# Fitting a nanobody to mug51

A methionine at the end of a helix offers a binder both a greasy side chain to lean on and a backbone to hydrogen-bond with. Such a residue marks the site considered here on mug51, a *Schizosaccharomyces pombe* protein annotated as a serine/threonine kinase. The binder is a 123-residue nanobody. All structures, and all effects on binding inferred from them, are computed rather than measured.

Target sequence: MPALLKINKKKNGQTKIDRLFSKRRKTSLAIEKNHSKASMCTGQSPLNIISYNVPPLIVLRNKTIRNSIEVLVEEMFRDIQMRQQTNVLVAQCPRMIVETQLIGLFQSNYTSVAEELEQSIRTGDIRRLYLNRSDKFCGESCLILRPEFDKLFTYYLCKFKDQEHIYTLIFKLHKLLIENPLPSYTSEELKFNWEERRLLISMGFLILAGTDSYGISLPNLGIFTHILRNSRNDLSNYLKKRPYREVIESSLYNRNVSVACKKKNEAFFGWKFRLCDAIGAGLVDSFMTTCGRAFRLTKKGLEMKF

Starting nanobody: EVQLVESGGGLVQPGGSLTLSCAASGFTFSYYDLAWYRQAPGKKRELVAGITYGGDTVYMDSVKGRFTISRDNAKNSVYLQMNSLRAEDTAVYYCATDLGYSSSWYEGYFDYWGQGTLVTVSS

Computed backbone of the complex, before any changes:
Amino acid sequence: MPALLKINKKKNGQTKIDRLFSKRRKTSLAIEKNHSKASMCTGQSPLNIISYNVPPLIVLRNKTIRNSIEVLVEEMFRDIQMRQQTNVLVAQCPRMIVETQLIGLFQSNYTSVAEELEQSIRTGDIRRLYLNRSDKFCGESCLILRPEFDKLFTYYLCKFKDQEHIYTLIFKLHKLLIENPLPSYTSEELKFNWEERRLLISMGFLILAGTDSYGISLPNLGIFTHILRNSRNDLSNYLKKRPYREVIESSLYNRNVSVACKKKNEAFFGWKFRLCDAIGAGLVDSFMTTCGRAFRLTKKGLEMKF
Amino acid sequence: EVQLVESGGGLVQPGGSLTLSCAASGFTFSYYDLAWYRQAPGKKRELVAGITYGGDTVYMDSVKGRFTISRDNAKNSVYLQMNSLRAEDTAVYYCATDLGYSSSWYEGYFDYWGQGTLVTVSS
């Protein structure tokens, strides 16, 4: 009945962003402070090259992470909307990004970006939402800007307007989150009794991230993670069938979307956004060839099931 | 038109077994979560078991170990195997799906329900 019972708890699936970044640092040695051990990490050169291949419209010219996220969201949703205008999921999808897209986009520069991001969360300009699904997004989070966050709460307040107990609970939660924005909350900071917290968990607004640590989520993250899951599954399945599990980037852009999107209830983010996510989630490695940038499925990407 | 049709309900003795089936149509079955809920007379409807599109399962505490939910995406069907039935399992059992991808088993998010199938456990 609680949302936590719905989500299969892989050890690091619901975990904090710090745990995700720790796994990134461990597997993505090229981005970090492995100065004396840099000789063991060959990814420094290819990862730096990938950093400079970010979409030209967004982050190289922005001064704040908030504005960078806004542009990234705008471009990603413009792209999918243009390609899938009649898809109901696209129309209903919350406007947000998965944090692995930022990790893949900024790569070696992510440490400084992460610091600015935490400041924006504490001001309430950006909200980190934990993935609250039983799919395989354990340990990942999404980032949403304040206006979209408030809009989603307004939607649920409207949905439950005739159920005073539920309405009051959602209203109090939203007010608390606005007035005291934190990355996570203890039971004392939430100011709800155990029954209220249990109900909020079951409804998908809270997620238990530790012994007395609650992360924030939203029920409509499911639409976003469904589209993301489809995007990751498609890439993984395609690479599994390639020689050496490799592909030239240009081949991906030529791949017909209709092969992967044949049903009204399926949707896929654009390739540049999917590749950012795949790099940041550790599903692929990138490297340069004489034919251009190429991607290879990692062990994690090979073993991941959606 | 989204349709969910339950079958397999009936009268069974305590300790017995029963398999419920739910046939789905009108949507892409393999992409959505499915659940079984039940409602006993005078009681609130409650989640019995759920299964995600990825195959992960959840059970209410009182049925854990006795009931098994499964899905067959090729047959667009979800099943509830009920073993070691008890009198308190007597209820109308409903199949439900959440096409909104709420990531929650909260029944308020499930917009599509079957007609229900009655299970009676009686000595």

Numbering runs sequentially along each chain and follows no antibody scheme. The methionine is target M203, contacted by Y106 and Y109 of the binder's third binding loop, CDR3. Each mutant is made from, and compared with, the best design so far, called the reference.

## CDR1 and the CDR3 tyrosines

The first mutant combines Y31W and Y112L. Binder Y31 grazes target K263, while Y112 has no steady partner. The binder ends up with far worse predicted binding, and the starting design remains the reference. No reliable pose emerges, so the contacts cannot tell us which change is responsible.

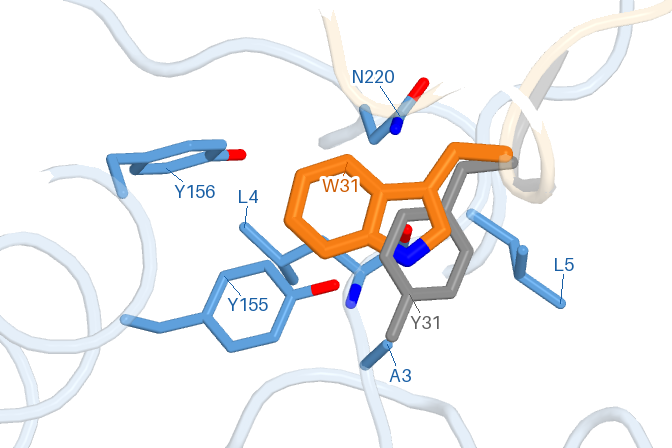
Y31W near target Y155, Y156 and N220, with the old binder overlaid on the new pose, the old side chain gray, the new one orange and target residues blue. Throughout, dashed lines are the polar contacts of just the one model drawn; the text goes by what most predictions agree on, which may be fewer bonds.

Next, Y112L is paired with D33A in CDR1; neither old residue holds a target contact. Predicted affinity improves, and this mutant becomes the reference. The new side chains also lack partners, but the pose shifts: binder Y31 settles against target L89, binder Y53 packs and hydrogen-bonds with target I223, and binder D56 loses its salt bridge to target K136. Since L112 is tolerated here, W31 is the likelier cause of the earlier loss.

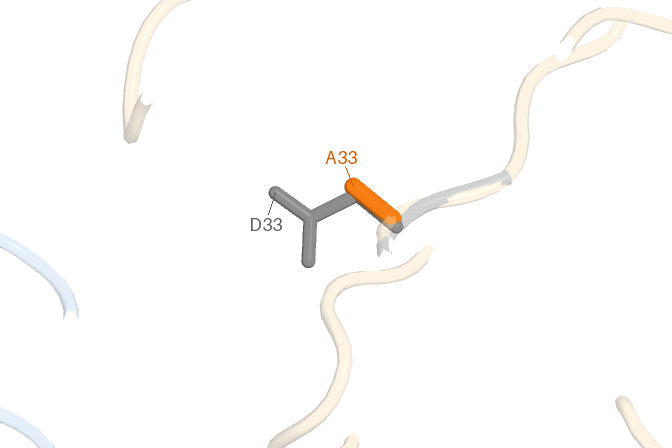
D33A, with the old binder overlaid on the new pose and no target residue near enough to draw.

A33D restores the aspartate at a noncontacting position, while Y109W enlarges a ring that lies against target Y156, K159, F160, M203 and P219 and hydrogen-bonds to the M203 backbone. With both in place, the binder is predicted to fall far short of the reference. It has no dependable pose. Tryptophan may fit the tyrosine's niche poorly, but the aspartate could also be responsible.

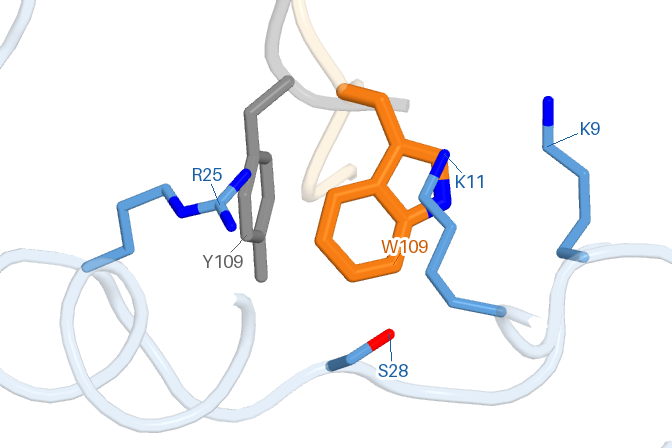
Y109W near target K9, K11, R25 and S28, with the old binder overlaid on the new pose.

A33Y alone replaces the same noncontacting alanine. According to the structural model, it increases binding, and it is carried forward. Y33 finds no steady partner either, but binder S102 trades packing on target P219 for a hydrogen bond to target Y156, and binder S103 loses hydrogen bonds to target N132 and P219. The benefit is presumably indirect, perhaps through the way CDR3 sits.

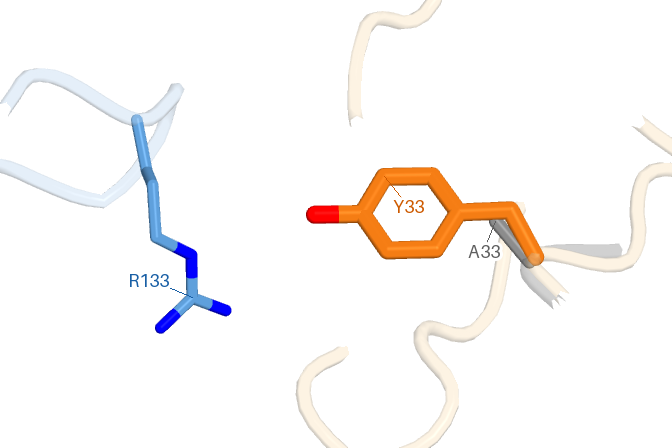
A33Y beside target R133.

## Along CDR3

Y33D now accompanies S103G. Binder Y33 has no partner, and S103 brushes target P219, N220, G222 and I223. In this model, the pair appears to leave the binder far worse at binding, without a trustworthy pose. Glycine may loosen the loop, though its effect cannot be separated from the aspartate's.

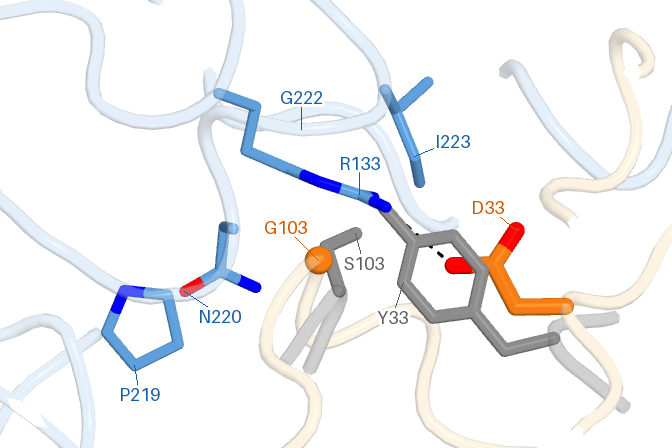
S103G and Y33D with target R133, P219, N220, G222 and I223.

Of the residues replaced in Y33W, L99T and S104G, only S104 engages the target, by a hydrogen bond to the S202 backbone. The binder ends up with worse predicted binding. G104 merely skims target S202, and target K159 loses both its packing with binder Y109 and its salt bridge with binder D111. New backbone hydrogen bonds to target N220 apparently do not compensate.

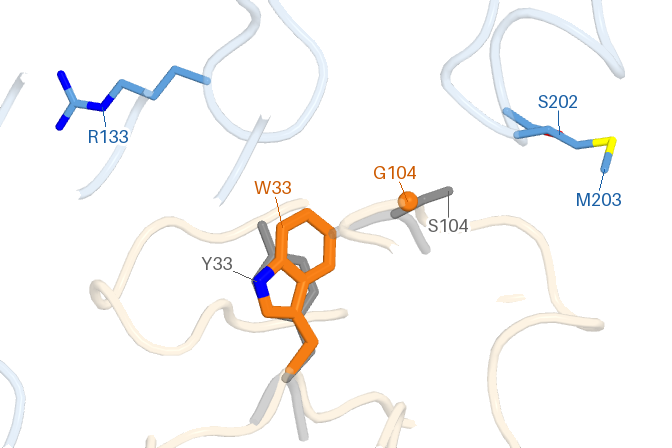
S104G and Y33W with target R133, S202 and M203.

Y101L, made with Y33D at the noncontacting position, replaces a ring resting on target V88, L89, Q92 and I223. Predicted affinity declines steeply from the reference, and the binder cannot be placed with confidence. Leucine may cover this largely nonpolar patch less well, but D33 again clouds the interpretation.

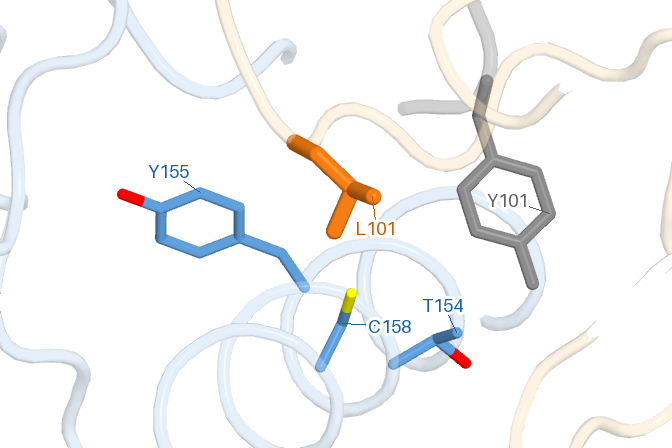
Y101L near target T154, Y155 and C158, with the old binder overlaid on the new pose.

The same Y33D is then combined with Y109F, which keeps the ring but removes the hydroxyl that bonds to the backbone of target M203. With these in place, the binder is expected to underperform the reference by a wide margin. Its pose is unresolved. The hydroxyl may matter, yet every mutant that restores D33 fares this way, making aspartate a common suspect even though the starting design docks with it.

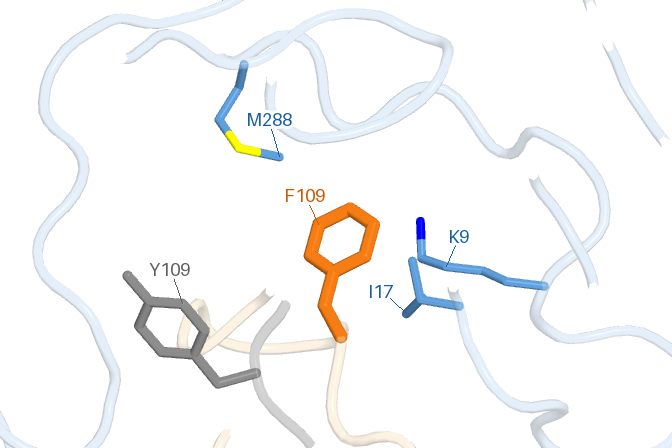
Y109F near target K9, I17 and M288, with the old binder overlaid on the new pose.

## CDR2 and its neighboring loops

Y33M, G55D and D98E all alter residues without stable target contacts. According to the structural model, they leave binding about the same, and the reference stands. Binder D55 forms a salt bridge with target K263, and E98 just reaches target K159. Meanwhile binder D56 loses its salt bridge to target R133, and S102 its hydrogen bond to target Y156, so gains and losses may cancel.

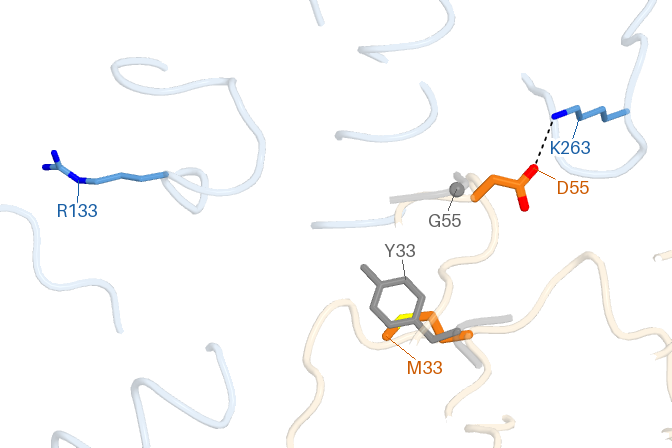
G55D and Y33M with target R133 and K263.

Another mutant combines S30R, Y33M, T52N, Y101F and S104T. Beforehand, binder S30 grazes target N265, Y101 covers the target patch around V88, and S104 bonds to target S202; Y33 and T52 lack partners. In this model, the set appears to leave the binder slightly better at binding, and all five changes enter the reference. F101 keeps target V88, L89 and Q92 but releases I223, suggesting that a ring suffices without the hydroxyl. R30 lightly touches target E266, and T104 skims target S202, M203, G204 and P219. No single change can be credited.

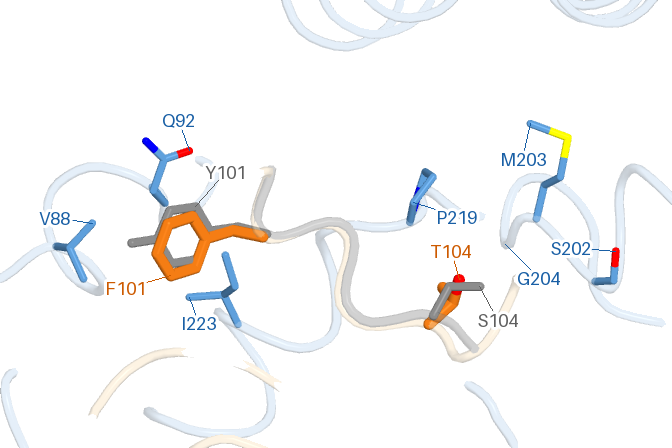
Y101F and S104T with target V88, Q92, S202, M203, P219 and I223.

L34M, A35S and N52T affect positions with no lasting hold on the target. The binder ends up with far worse predicted binding. The new residues make no steady contacts either, while binder F101 leaves target V88, S103 leaves target G222, and CDR1 gains contacts elsewhere. Positions 34 and 35 may help support the loops, but the contacts do not explain so large a loss.

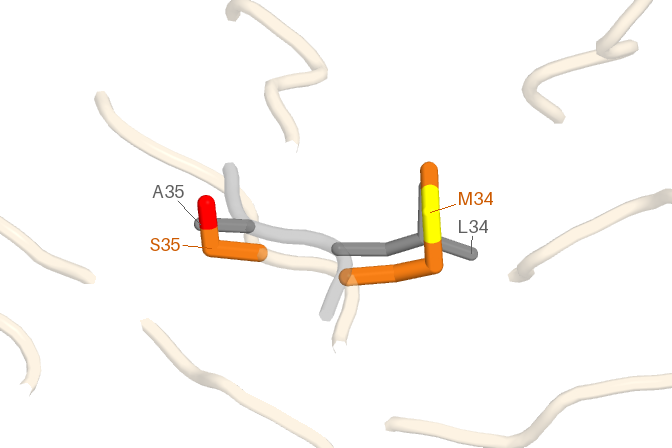
L34M and A35S, with no target residue near enough to draw.

N52T is next paired with S102T. Binder N52 has no partner, and S102 lies lightly against target Y156, P219 and N220. Computed affinity declines from the reference. T52 grazes target R133 and T102 packs against target P219, but binder S103 again loses target G222. A branched side chain at 102 may displace its neighbor, although both mutants that lose this contact share N52T.

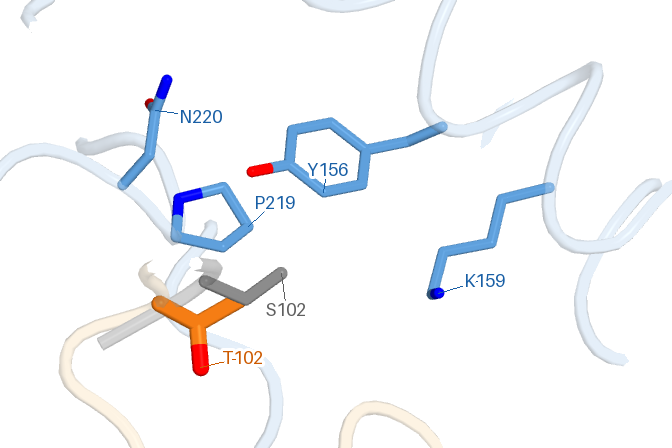
S102T with target Y156, K159, P219 and N220.

T28E and N52H replace noncontacting residues, while T104H replaces the threonine skimming target S202 to G204 and P219. With all three in place, the binder is predicted to roughly match the reference, which is retained. H52 packs against target R133 and hydrogen-bonds to target S134. H104 lies against target S134, D135, G204 and P219, with hydrogen bonds to N132 and the D135 and P219 backbones. The cost of stripping water from these polar groups may offset the added contacts.

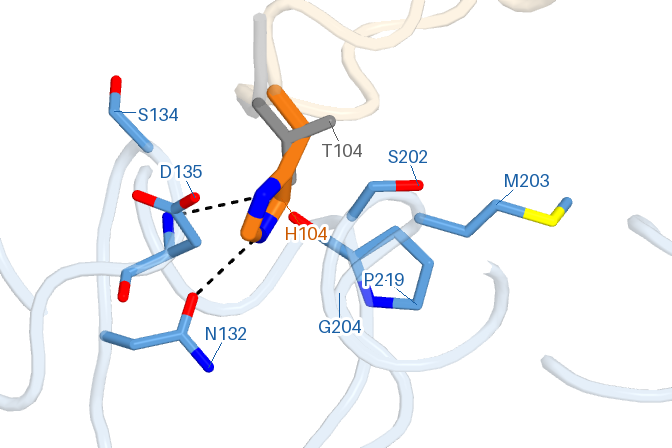
T104H with target N132, S134, D135, G204 and P219.

T28E and N52H return with M33F, all at positions lacking steady contacts. According to the structural model, this combination sharply decreases binding, and no convincing pose is found. The preceding mutant tolerates E28 and H52, so suspicion falls on F33. Because tyrosine helps at that position in an earlier background, a simple ban on rings cannot be the explanation.

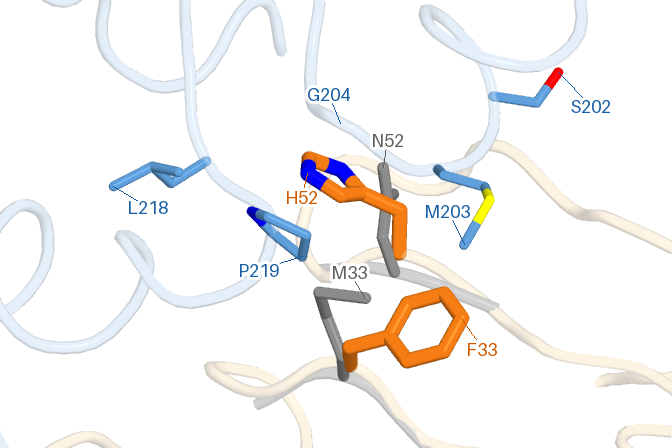
N52H and M33F with target S202, M203, G204 and P219, the old binder overlaid on the new pose.

## The aromatic contacts and their rim

Y31V, Y53L, S103M, T104I and Y109I are made together. Binder Y31 rests on target V88 and L89, Y53 on target L89, I223 and H226, and S103 on target G222; T104 and Y109 sit by target M203. In this model, the binder appears far worse at binding and has no credible pose. The replacements are all hydrophobic, which suggests that greasiness alone cannot stand in for flat rings and hydrogen bonds.

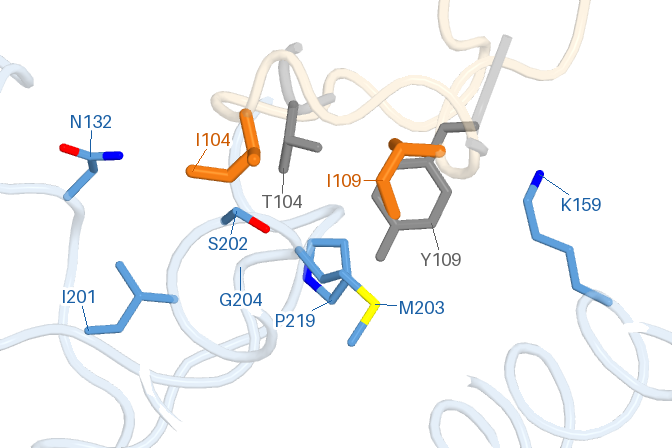
Y109I and T104I with target K159, S202, M203, G204 and P219.

Among T28E, L34M, N52H, L99R and S103D, only the last replaces a contacting residue, the serine against target G222. The binder ends up with better predicted binding, and the whole set is carried forward. D103 spans target G222 and I223, E28 grazes target V88, and binder S102 packs against target Y156. M34, H52 and R99 have no steady partners; binder Y53 releases target I223, and binder D111 loses its salt bridge to target K159. Better seating of CDR3 is a plausible cause, though no change is isolated.

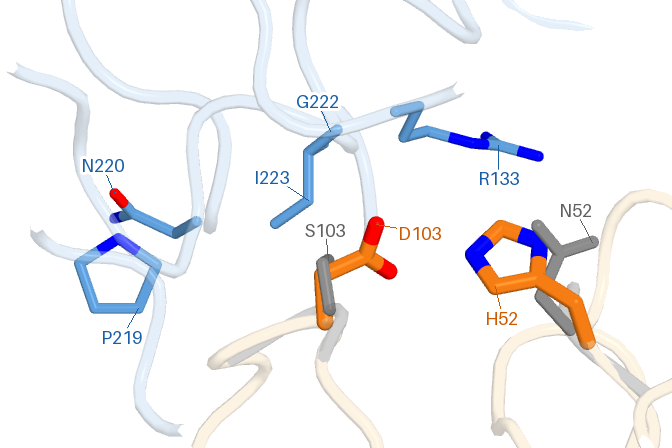
S103D and N52H with target R133, P219, N220, G222 and I223.

E28K and D103T remove the acidic side chains beside target V88 and against target G222 and I223, respectively. Predicted affinity drops below that of the reference. K28 has no stable contact, while T103 hydrogen-bonds to the backbones of target P219 and G222. Binder S102, however, loses its packing on target Y156 and its backbone hydrogen bond with target N220. That rearrangement, or the shift in charge, may outweigh the new bonds.

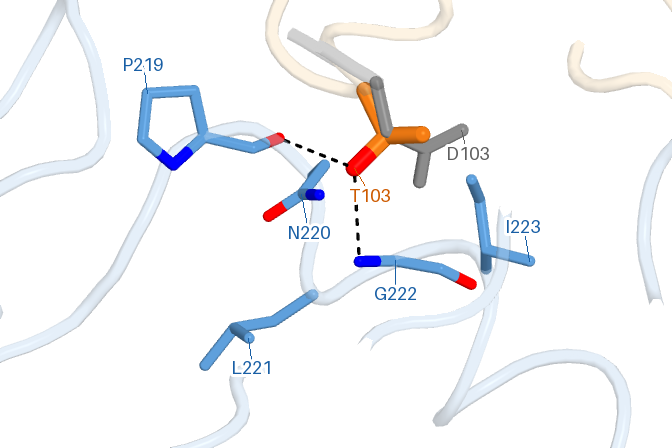
D103T with target P219, N220, L221, G222 and I223.

In the mutant H52R, G54E and R99L, only the old G54 touches the target, faintly, at H226. With these in place, the binder probably underperforms the reference in the prediction, and none is kept. E54 forms a salt bridge with target R133 and packs against target H226 and R229. L99 has no partner, and binder D111 regains target K159. But R52 presses a positive charge against target R133, and this repulsion may erase the gains.

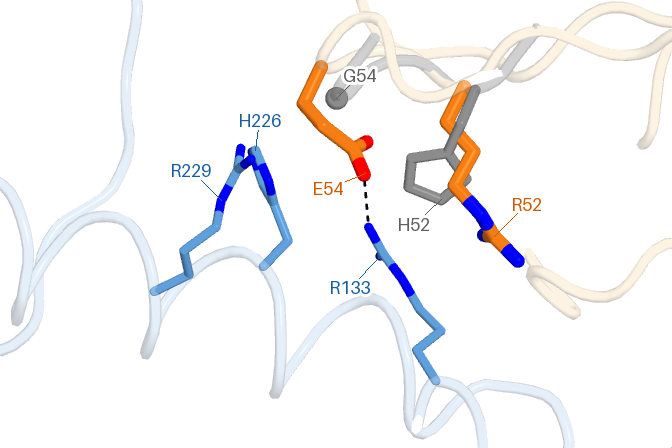
G54E and H52R with target R133, H226 and R229.

## The whole interface

The best design is the reference that carries T28E, S30R, D33M, L34M, T52H, L99R, Y101F, S103D, S104T and Y112L. It is predicted to bind far better than the start, with a confidently modelled interface.

Final nanobody: EVQLVESGGGLVQPGGSLTLSCAASGFEFRYYMMAWYRQAPGKKRELVAGIHYGGDTVYMDSVKGRFTISRDNAKNSVYLQMNSLRAEDTAVYYCATDRGFSDTWYEGYFDLWGQGTLVTVSS

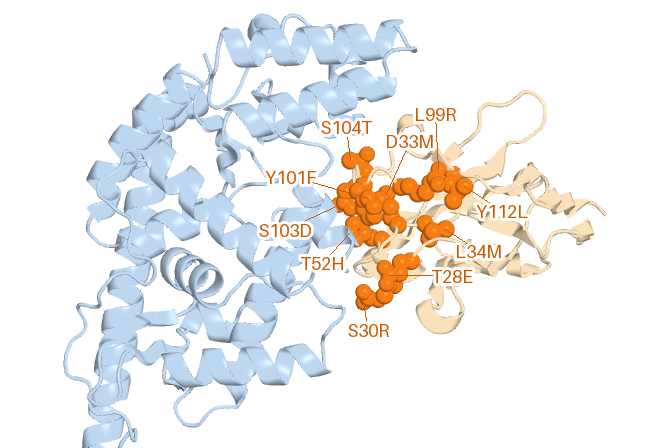
The final complex, with the target pale blue, the binder pale orange and side chains that differ from the start as orange spheres.

The predictions favor aromatic side chains on two patches of mug51. Around target M203, binder Y106 covers L199 and S202, while binder Y109 covers Y156, K159, F160 and P219 and bonds to the M203 backbone. Around target L89 sit binder Y31, Y53 and F101, with either tyrosine or phenylalanine accepted at 101.

Between the patches, they favor small polar residues in CDR3: S102 bonding to target Y156 and N220, D103 against target G222 and I223, and T104 against target P219. At the rim, the favored design pairs opposite charges, binder R30 with target E266 and binder D56 with target R133. Binder position 33 matters without a steady contact, and alanine, tyrosine and methionine each appear there in improved designs.

The predictions disfavor mutants that restore D33, replace Y31 or Y109, or put glycine at 103 or 104, and probably those that place a positive charge beside target R133. These cautions all come from combined changes, so each is less certain for any one residue than for the mutant as a whole.